# Designing a minibinder against RsbW/RsbU

The target is serine/threonine-protein kinase RsbW/sigma-B regulation protein RsbU (phosphoserine phosphatase) from Rhizobiales bacterium GAS191, possibly a single domain of it.

Target sequence: MRSIKLTIRNDPADLSVLRETLDRFGAEQGIPGKALFALQVVLDEIVSNVIKYAWPEGGAHEVLVRLAADDTAVRIEVVDDGRPYDPREAPAPAQAAPGSRPRPGGVGIHMVKQLVDGFEYERVDEYNCVRLTKRCIVGARSQTEGPNDKRRA

Starting binder: MKEIEKAKQEVIKEVVKEIDKGNFQVGKTTVKDSKGNVHKAFEVLTSSGKVYFLRDGELYEVKR

Computed backbone of the complex, before any changes:
Amino acid sequence: MRSIKLTIRNDPADLSVLRETLDRFGAEQGIPGKALFALQVVLDEIVSNVIKYAWPEGGAHEVLVRLAADDTAVRIEVVDDGRPYDPREAPAPAQAAPGSRPRPGGVGIHMVKQLVDGFEYERVDEYNCVRLTKRCIVGARSQTEGPNDKRRA
Amino acid sequence: MKEIEKAKQEVIKEVVKEIDKGNFQVGKTTVKDSKGNVHKAFEVLTSSGKVYFLRDGELYEVKR
């Protein structure tokens, strides 16, 4: 299993670095395009919510993202030291928490639940740990079997 | 206005019901801001409506 780890700032501008890193990782590991797209949607939603909500008082903070793949799955771990927050317990869009506005991520969390195969949360010491699993066939062998397939060329 | 926002919330409720049933598609799209800058976005399409947001987590438009 190959894995990489990156740390980004709690700054929306760093989401582009994350997107580029996931694209590069997916190409290197042979993650199928459909699975990679789903992971891009999911990771954007999860990490943007951390950036927006984990530190209500603001300040400079970091988010750790780990990407891992084996032959049968892609796994993502997102770690922050913000306030305790389980993204799986977000209310339905009509029942936002008191003082909240129309929600970035209300629709998003429902999509996450449908787009991944595993969606786990754990608070470990001062850290929130979100773990995502997408089952797919992963491999360096990405040759097509369609017309004009060149097996030796 | 509050009326526009309330209507958007009702579409969102219907879209969420379709998502929970697995009856949705996610696609790529683009949006143009008031300065003319083009931004990449995700769109969610269901039979009950379309919702999309920027690829930085902001919800941008809700349509029936």
């Amino acid at each position: 299993m190959r894995s990489i780890k990156l740390t980004i700032r709690n700054d929306p501008a760093d989401l582009s670095v994350l997107r580029e890193t996931l694209d590069r990782f997916g190409a290197e590991q042979g993650i199928p395009g459909k699975a990679l797209f789903a992971l891009q949607v999911v990771l954007d939603e999860i990490v943007s919510n951390v950036i927006k909500y984990a530190w209500p008082e603001g300040g400079a903070h970091e988010v750790l993202v780990r990407l891992a793949a084996d032959d049968t799955a892609v796994r993502i771990e997102v770690v922050d030291d913000g306030r305790p927050y389980d993204p799986r317990e977000a209310p339905a869009p009509a029942q936002a928490a008191p003082g909240s506005r129309p929600r970035p991520g209300g629709v998003g969390i429902h999509m996450v639940k449908q787009l991944v195969d595993g969606f786990e949360y754990e608070r470990v010491d001062e850290y929130n740990c979100v773990r995502l699993t997408k089952r797919c066939i992963v491999g360096a062998r990405s040759q097509t079997e369609g017309p004009n397939d060149k097996r030796r060329a | 206005m509050k009326e526009i926002e309330k209507a958007k919330q009702e579409v969102i409720k219907e879209v969420v019901k379709e998502i929970d049933k697995g009856n949705f598609q996610v696609g790529k799209t683009t949006v143009k801001d008031s300065k003319g800058n083009v931004h990449k976005a995700f769109e969610v399409l269901t039979s009950s409506g379309k919702v999309y947001f920027l690829r930085d987590g902001e919800l941008y438009e809700v349509k029936r």

All structures and binding effects here are computed predictions, not measurements.

## Step 1

Q: Does G27S favour or disfavour binding?

A: It is predicted to favour binding, and the variant becomes the parent for the next swap. Position 27, in the binder's second strand, only grazes target Phe37 as either glycine or serine, and binder Glu58 loses its salt bridge to target Lys52. The contacts do not explain the gain.

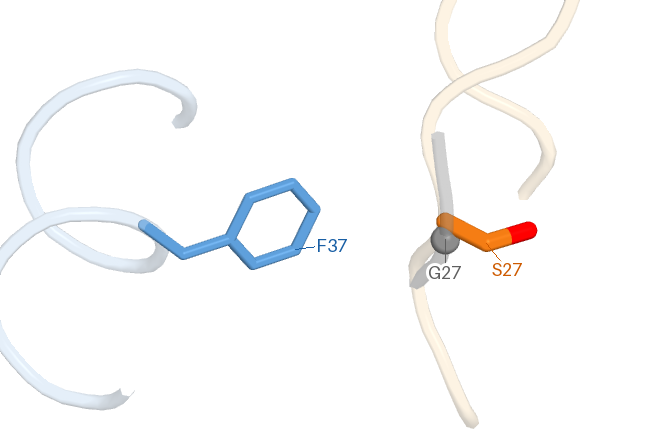
G27S beside target Phe37, with the old side chain gray, the new one orange and target residues blue. These views use one predicted model apiece and draw its polar contacts as dashes; the discussion ignores those that don't recur across predictions.

## Step 2

Q: Does I19E + F53M strengthen or weaken the complex?

A: It greatly weakens the modelled complex, so the parent stays. Binder Ile19, in the helix, packs against target His110 and Met111, and Phe53, in the fourth strand, against target Val107 and Met111. The variant has no reliable pose. Both swaps alter a largely hydrophobic contact, and this step cannot separate them.

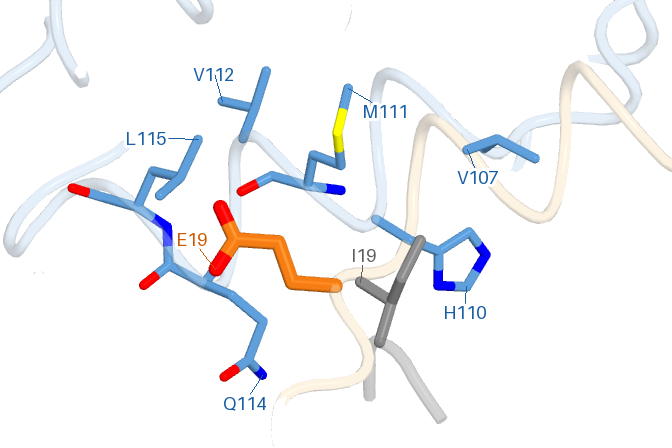
I19E overlaid on the parent's pose, near target Val107, His110, Met111 and Leu115.

## Step 3

Q: Evaluate R55Y: better binder, worse binder, or equivalent?

A: About equivalent in prediction, and not kept. Arg55, in the binder's fourth strand, packs against target Arg19 and makes a backbone hydrogen bond with it, despite their like charges. Tyrosine finds no steady partner. As the pose shifts, binder Phe53 leaves target Val107 and Met111, while binder Phe24 and Leu54 reach Met111 and Leu59 reaches Val107. Gains and losses may cancel.

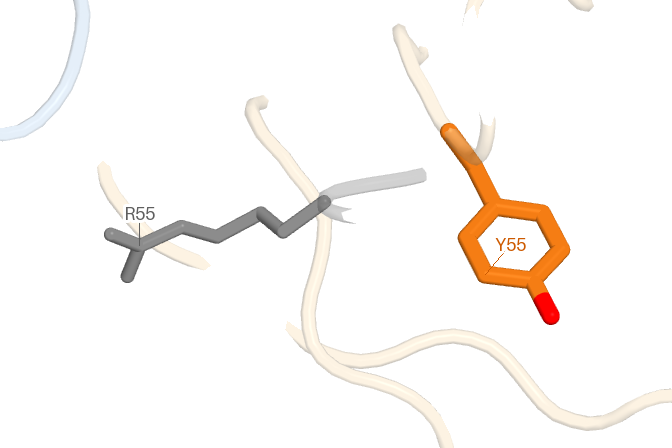
R55Y with the old binder overlaid on the new pose, and no target residue close enough to draw.

## Step 4

Q: Does I19E alone favour or disfavour binding?

A: It strongly disfavours predicted binding and is dropped. Binder Ile19's packing against target His110 and Met111 again gives way to an uncertain pose, so this swap suffices for the kind of loss seen in step 2. Burying a carboxylate against methionine probably costs too much.

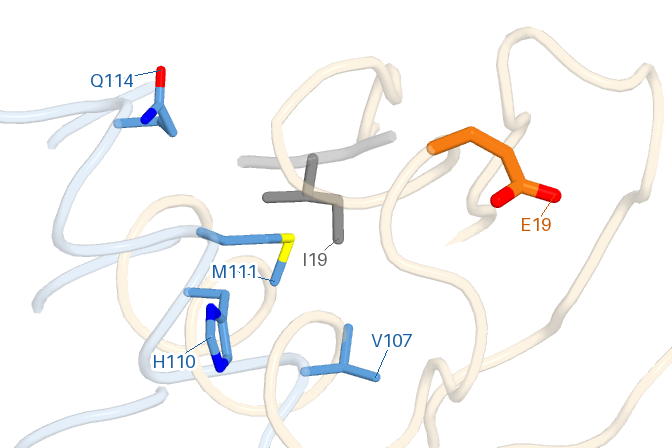
I19E overlaid on the parent's pose, among target Val107, His110, Met111 and Gln114.

## Step 5

Q: Does G22F strengthen or weaken the complex?

A: It weakens the predicted complex severely, and the parent stands. Gly22, in the loop after the binder's helix, just brushes target Gln114; with phenylalanine, no dependable pose emerges. The ring may not fit, or the turn may need glycine's backbone freedom.

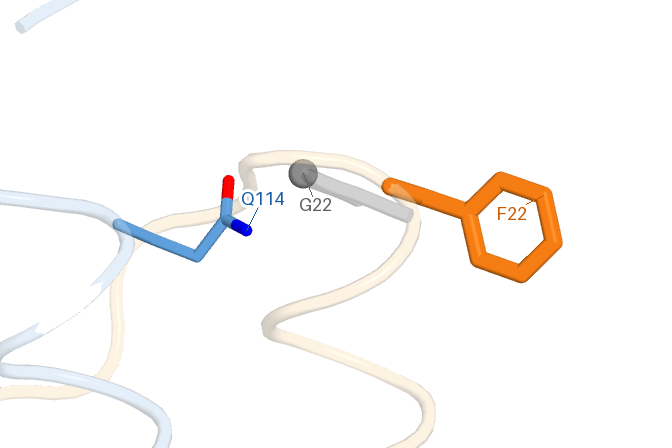
G22F overlaid on the parent's pose, next to target Gln114.

## Step 6

Q: Is V16I a better binder, a worse one, or equivalent?

A: A better predicted binder, and the new parent. Both residues pack from the binder's helix against target Val107 and His110. With the partners unchanged, isoleucine's extra carbon probably fills the space more snugly.

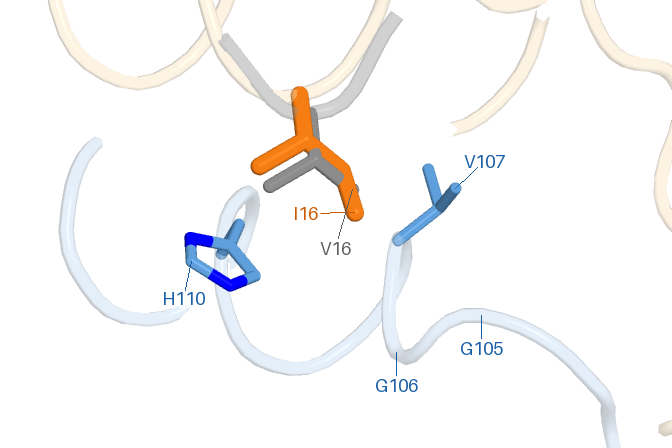
V16I beside target Gly105, Gly106, Val107 and His110.

## Step 7

Q: Does G57Q favour or disfavour binding?

A: It heavily disfavours modelled binding and is discarded. Binder Gly57, in a loop, makes a backbone hydrogen bond with target Arg103. Glutamine holds no lasting contact, and binder Ile12 also loses target Gly105. A long side chain may be hard to accommodate here.

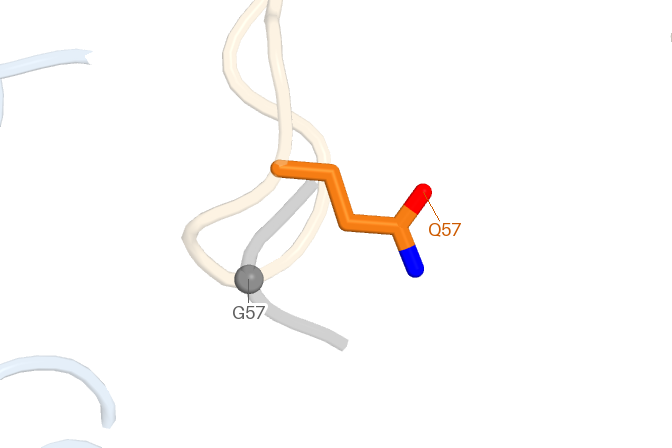
G57Q with the old binder overlaid on the new pose, and no target residue within drawing range.

## Step 8

Q: Does K40F + D56Y strengthen or weaken the complex?

A: It weakens the computed complex, so neither swap is kept. In the binder's third strand, Lys40 has no steady contact, whereas Phe40 packs against target Arg19. In the binder's loop, Asp56 only skims that arginine, whereas Tyr56 reaches target Pro12, Leu15, Ser48 and Lys52.

The pose shifts: binder Leu54 replaces Phe53 on target Met111, and binder Arg55 leaves target Arg19. The added packing does not account for the loss, and neither swap can be singled out.

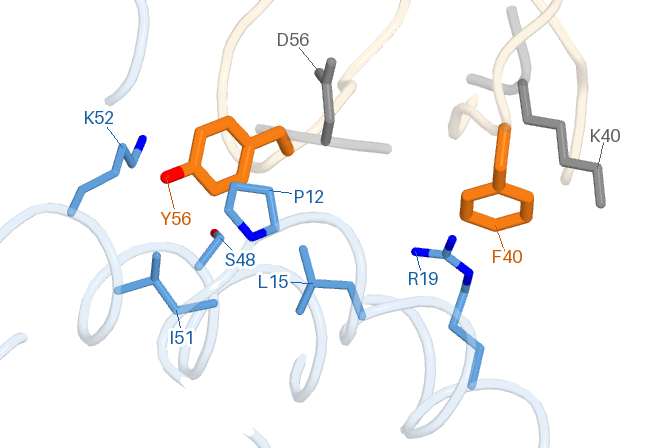
K40F + D56Y with target Pro12, Leu15, Arg19, Ser48, Ile51 and Lys52.

## Step 9

Q: Evaluate Q9E + D56Y: better, worse, or equivalent?

A: Better in prediction, and both swaps go forward. On the binder's helix, Gln9 grazes target Pro104 and Gly105, while Glu9 packs against Pro104. Replacing the scarcely engaged Asp56, binder Tyr56 nestles against target Pro12, Leu15, Ser48, Ile51 and Lys52, with a backbone hydrogen bond to Lys52. A broad ring suits these largely nonpolar surroundings.

The pose moves too. Binder Val15 gains target Val107, Val26 and Leu54 take over from Phe53 on target Met111, and Ile12 loses target Gly105. For now, the credit belongs to the pair.

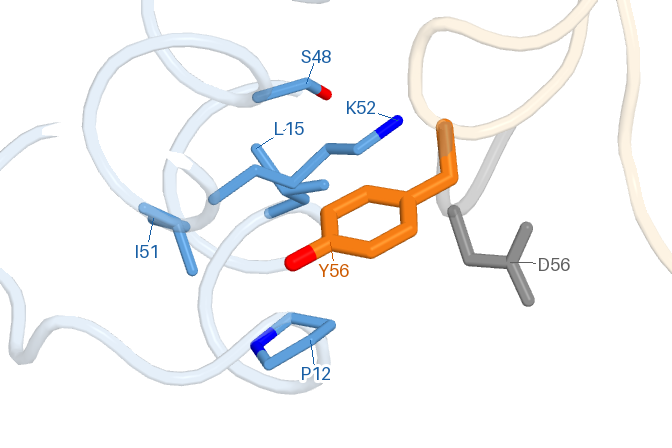
D56Y among target Pro12, Leu15, Ser48, Ile51 and Lys52.

## Step 10

Q: Does E58D favour or disfavour binding?

A: Neither, by prediction, so the parent keeps Glu58. From the binder's fifth strand, glutamate forms salt bridges with target Lys52 and Arg103. The shorter aspartate holds only Lys52, suggesting that the arginine bridge adds little.

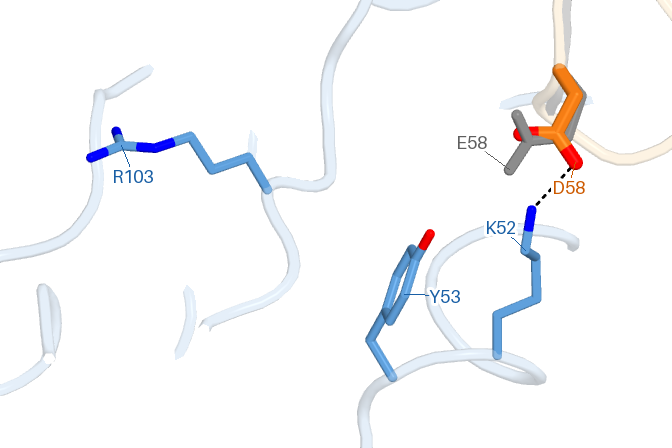
E58D near target Lys52, Tyr53 and Arg103.

## Step 11

Q: Does E9V strengthen or weaken the complex?

A: The modelled complex is about as strong, and Glu9 stays. Valine packs from the binder's helix against target Pro104 just as glutamate does, so the charge appears dispensable.

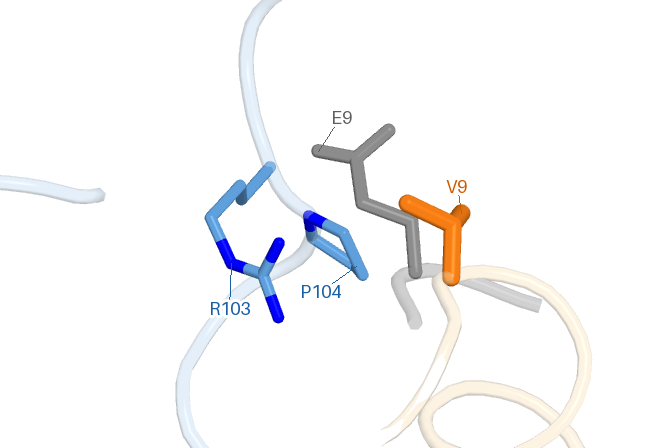
E9V beside target Arg103 and Pro104.

## Step 12

Q: Is L54V better, worse, or equivalent?

A: A worse predicted binder, so Leu54 remains. Either residue contacts target Met111 from the binder's fourth strand, but with valine, binder Val26 loses Met111 and Tyr56 loses target Leu15. Leucine's reach probably helps seat its neighbours.

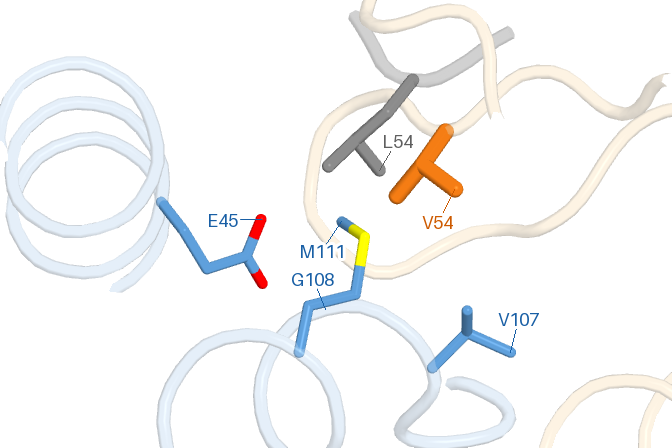
L54V with target Glu45, Val107, Gly108 and Met111.

## Step 13

Q: Does G57L favour or disfavour binding?

A: It sharply disfavours computed binding and is set aside. Binder Gly57 now lightly touches target Glu45, Ser48 and Lys52, and leucine leaves the pose uncertain. Together with glutamine's result, this suggests that the loop has little room for bulk, polar or not.

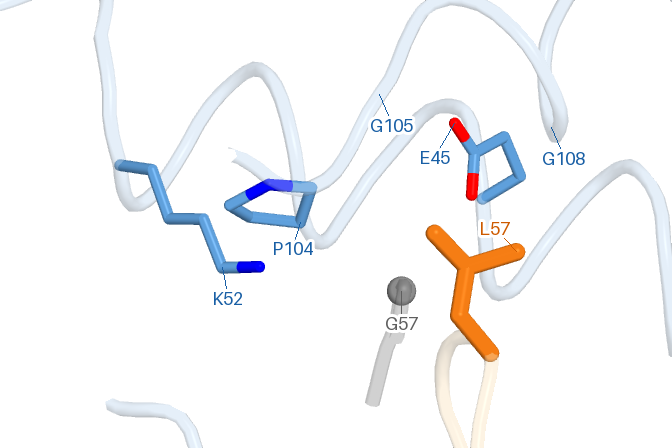
G57L near target Glu45, Lys52, Pro104, Gly105 and Gly108.

## Step 14

Q: Does F42R strengthen or weaken the complex?

A: It weakens the predicted complex greatly, and the parent is unchanged. Phe42, in the binder's third strand, packs against target Phe37, Val41 and Asp44. Arginine keeps Val41, touches target Gln40 and forms a salt bridge with Asp44, but loses Phe37 and brings positive charge near target Arg19. The bridge apparently cannot repay the lost aromatic packing and the repulsion.

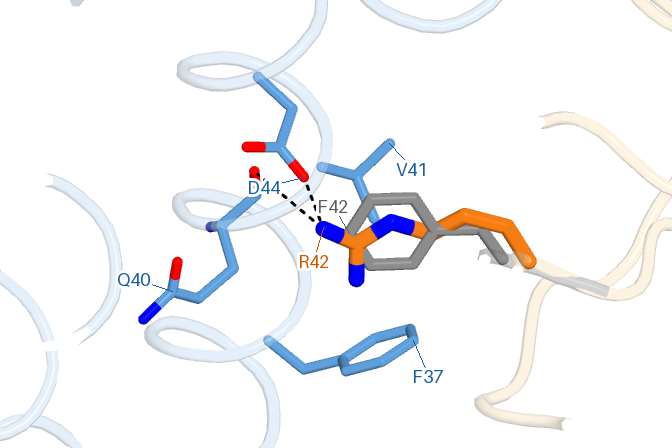
F42R against target Phe37, Gln40, Val41 and Asp44.

## Step 15

Q: Evaluate I19V: better, worse, or equivalent?

A: Better, as modelled, and it becomes the parent. Valine gives up isoleucine's contact with target Val107 but keeps His110 and Met111, while binder Ile16 gains target Gly106. Unlike glutamate, valine preserves the nonpolar surface, and its smaller size may let the helix settle closer.

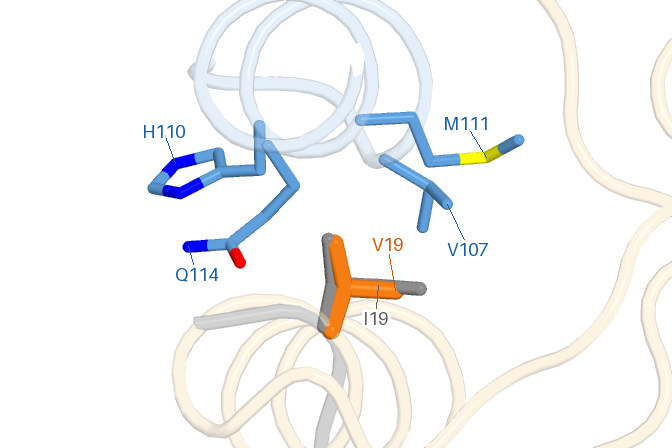
I19V among target Val107, His110, Met111 and Gln114.

## Step 16

Q: Does Y56D favour or disfavour binding?

A: It strongly disfavours predicted binding, so Tyr56 stays. Aspartate keeps the backbone hydrogen bond to target Lys52 but loses all the packing against target Pro12, Leu15, Ser48, Ile51 and Lys52. This reversal isolates the tyrosine's value in the current parent.

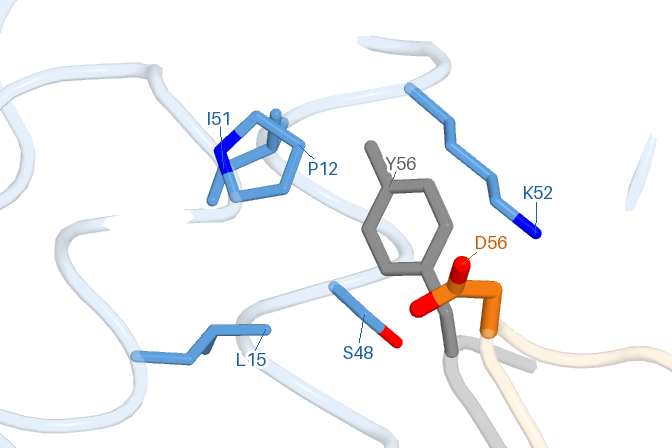
Y56D beside target Pro12, Leu15, Ser48, Ile51 and Lys52.

## Step 17

Q: Does G57S strengthen or weaken the complex?

A: It strengthens the computed complex and is kept. Where binder Gly57 only brushes target Glu45, Ser48 and Lys52, serine hydrogen-bonds to target Glu45 and Asn49. It seems small enough to fit where glutamine and leucine do not, while supplying a useful hydroxyl.

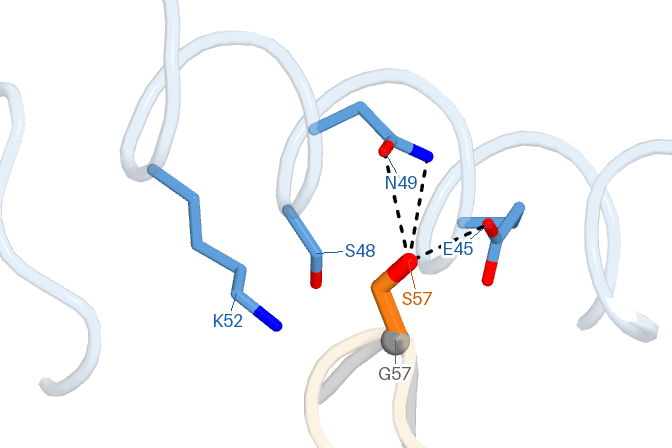
G57S with target Glu45, Ser48, Asn49 and Lys52.

## What the target wants

The best design carries Q9E + V16I + I19V + G27S + D56Y + G57S. It is predicted to bind far better than the start, with a confidently modelled interface.

Final binder: MKEIEKAKEEVIKEVIKEVDKGNFQVSKTTVKDSKGNVHKAFEVLTSSGKVYFLRYSELYEVKR

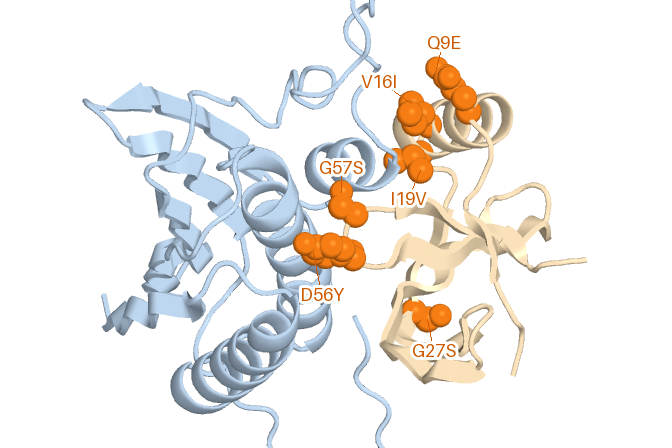
The final complex, with the target pale blue, the binder pale orange and side chains that differ from the start as orange spheres.

The predictions favour hydrophobic cover over the target helix bearing Val107, His110 and Met111. Size matters: the binder does better with isoleucine than valine at 16, valine than isoleucine at 19, and leucine than valine at 54. Binder Val15, Phe24, Val26, Val44 and Leu59 extend this cover, and Asp20 hydrogen-bonds to target His110, though none of these is varied.

They also favour two aromatic anchors on the binder: Phe42 against target Phe37 and Val41, and Tyr56 against target Pro12, Leu15 and Ile51. Beside the tyrosine, a small polar serine at 57 suits target Glu45 and Asn49, and either acidic residue at 58 pairs with target Lys52. Binder position 9 accepts glutamate or valine, and serine is preferred to glycine at 27 for no evident reason.

The swaps to avoid, by these predictions, put an acid at binder position 19, a bulky side chain at 22 or 57, or a charged residue in place of either aromatic anchor, even one that gains a salt bridge.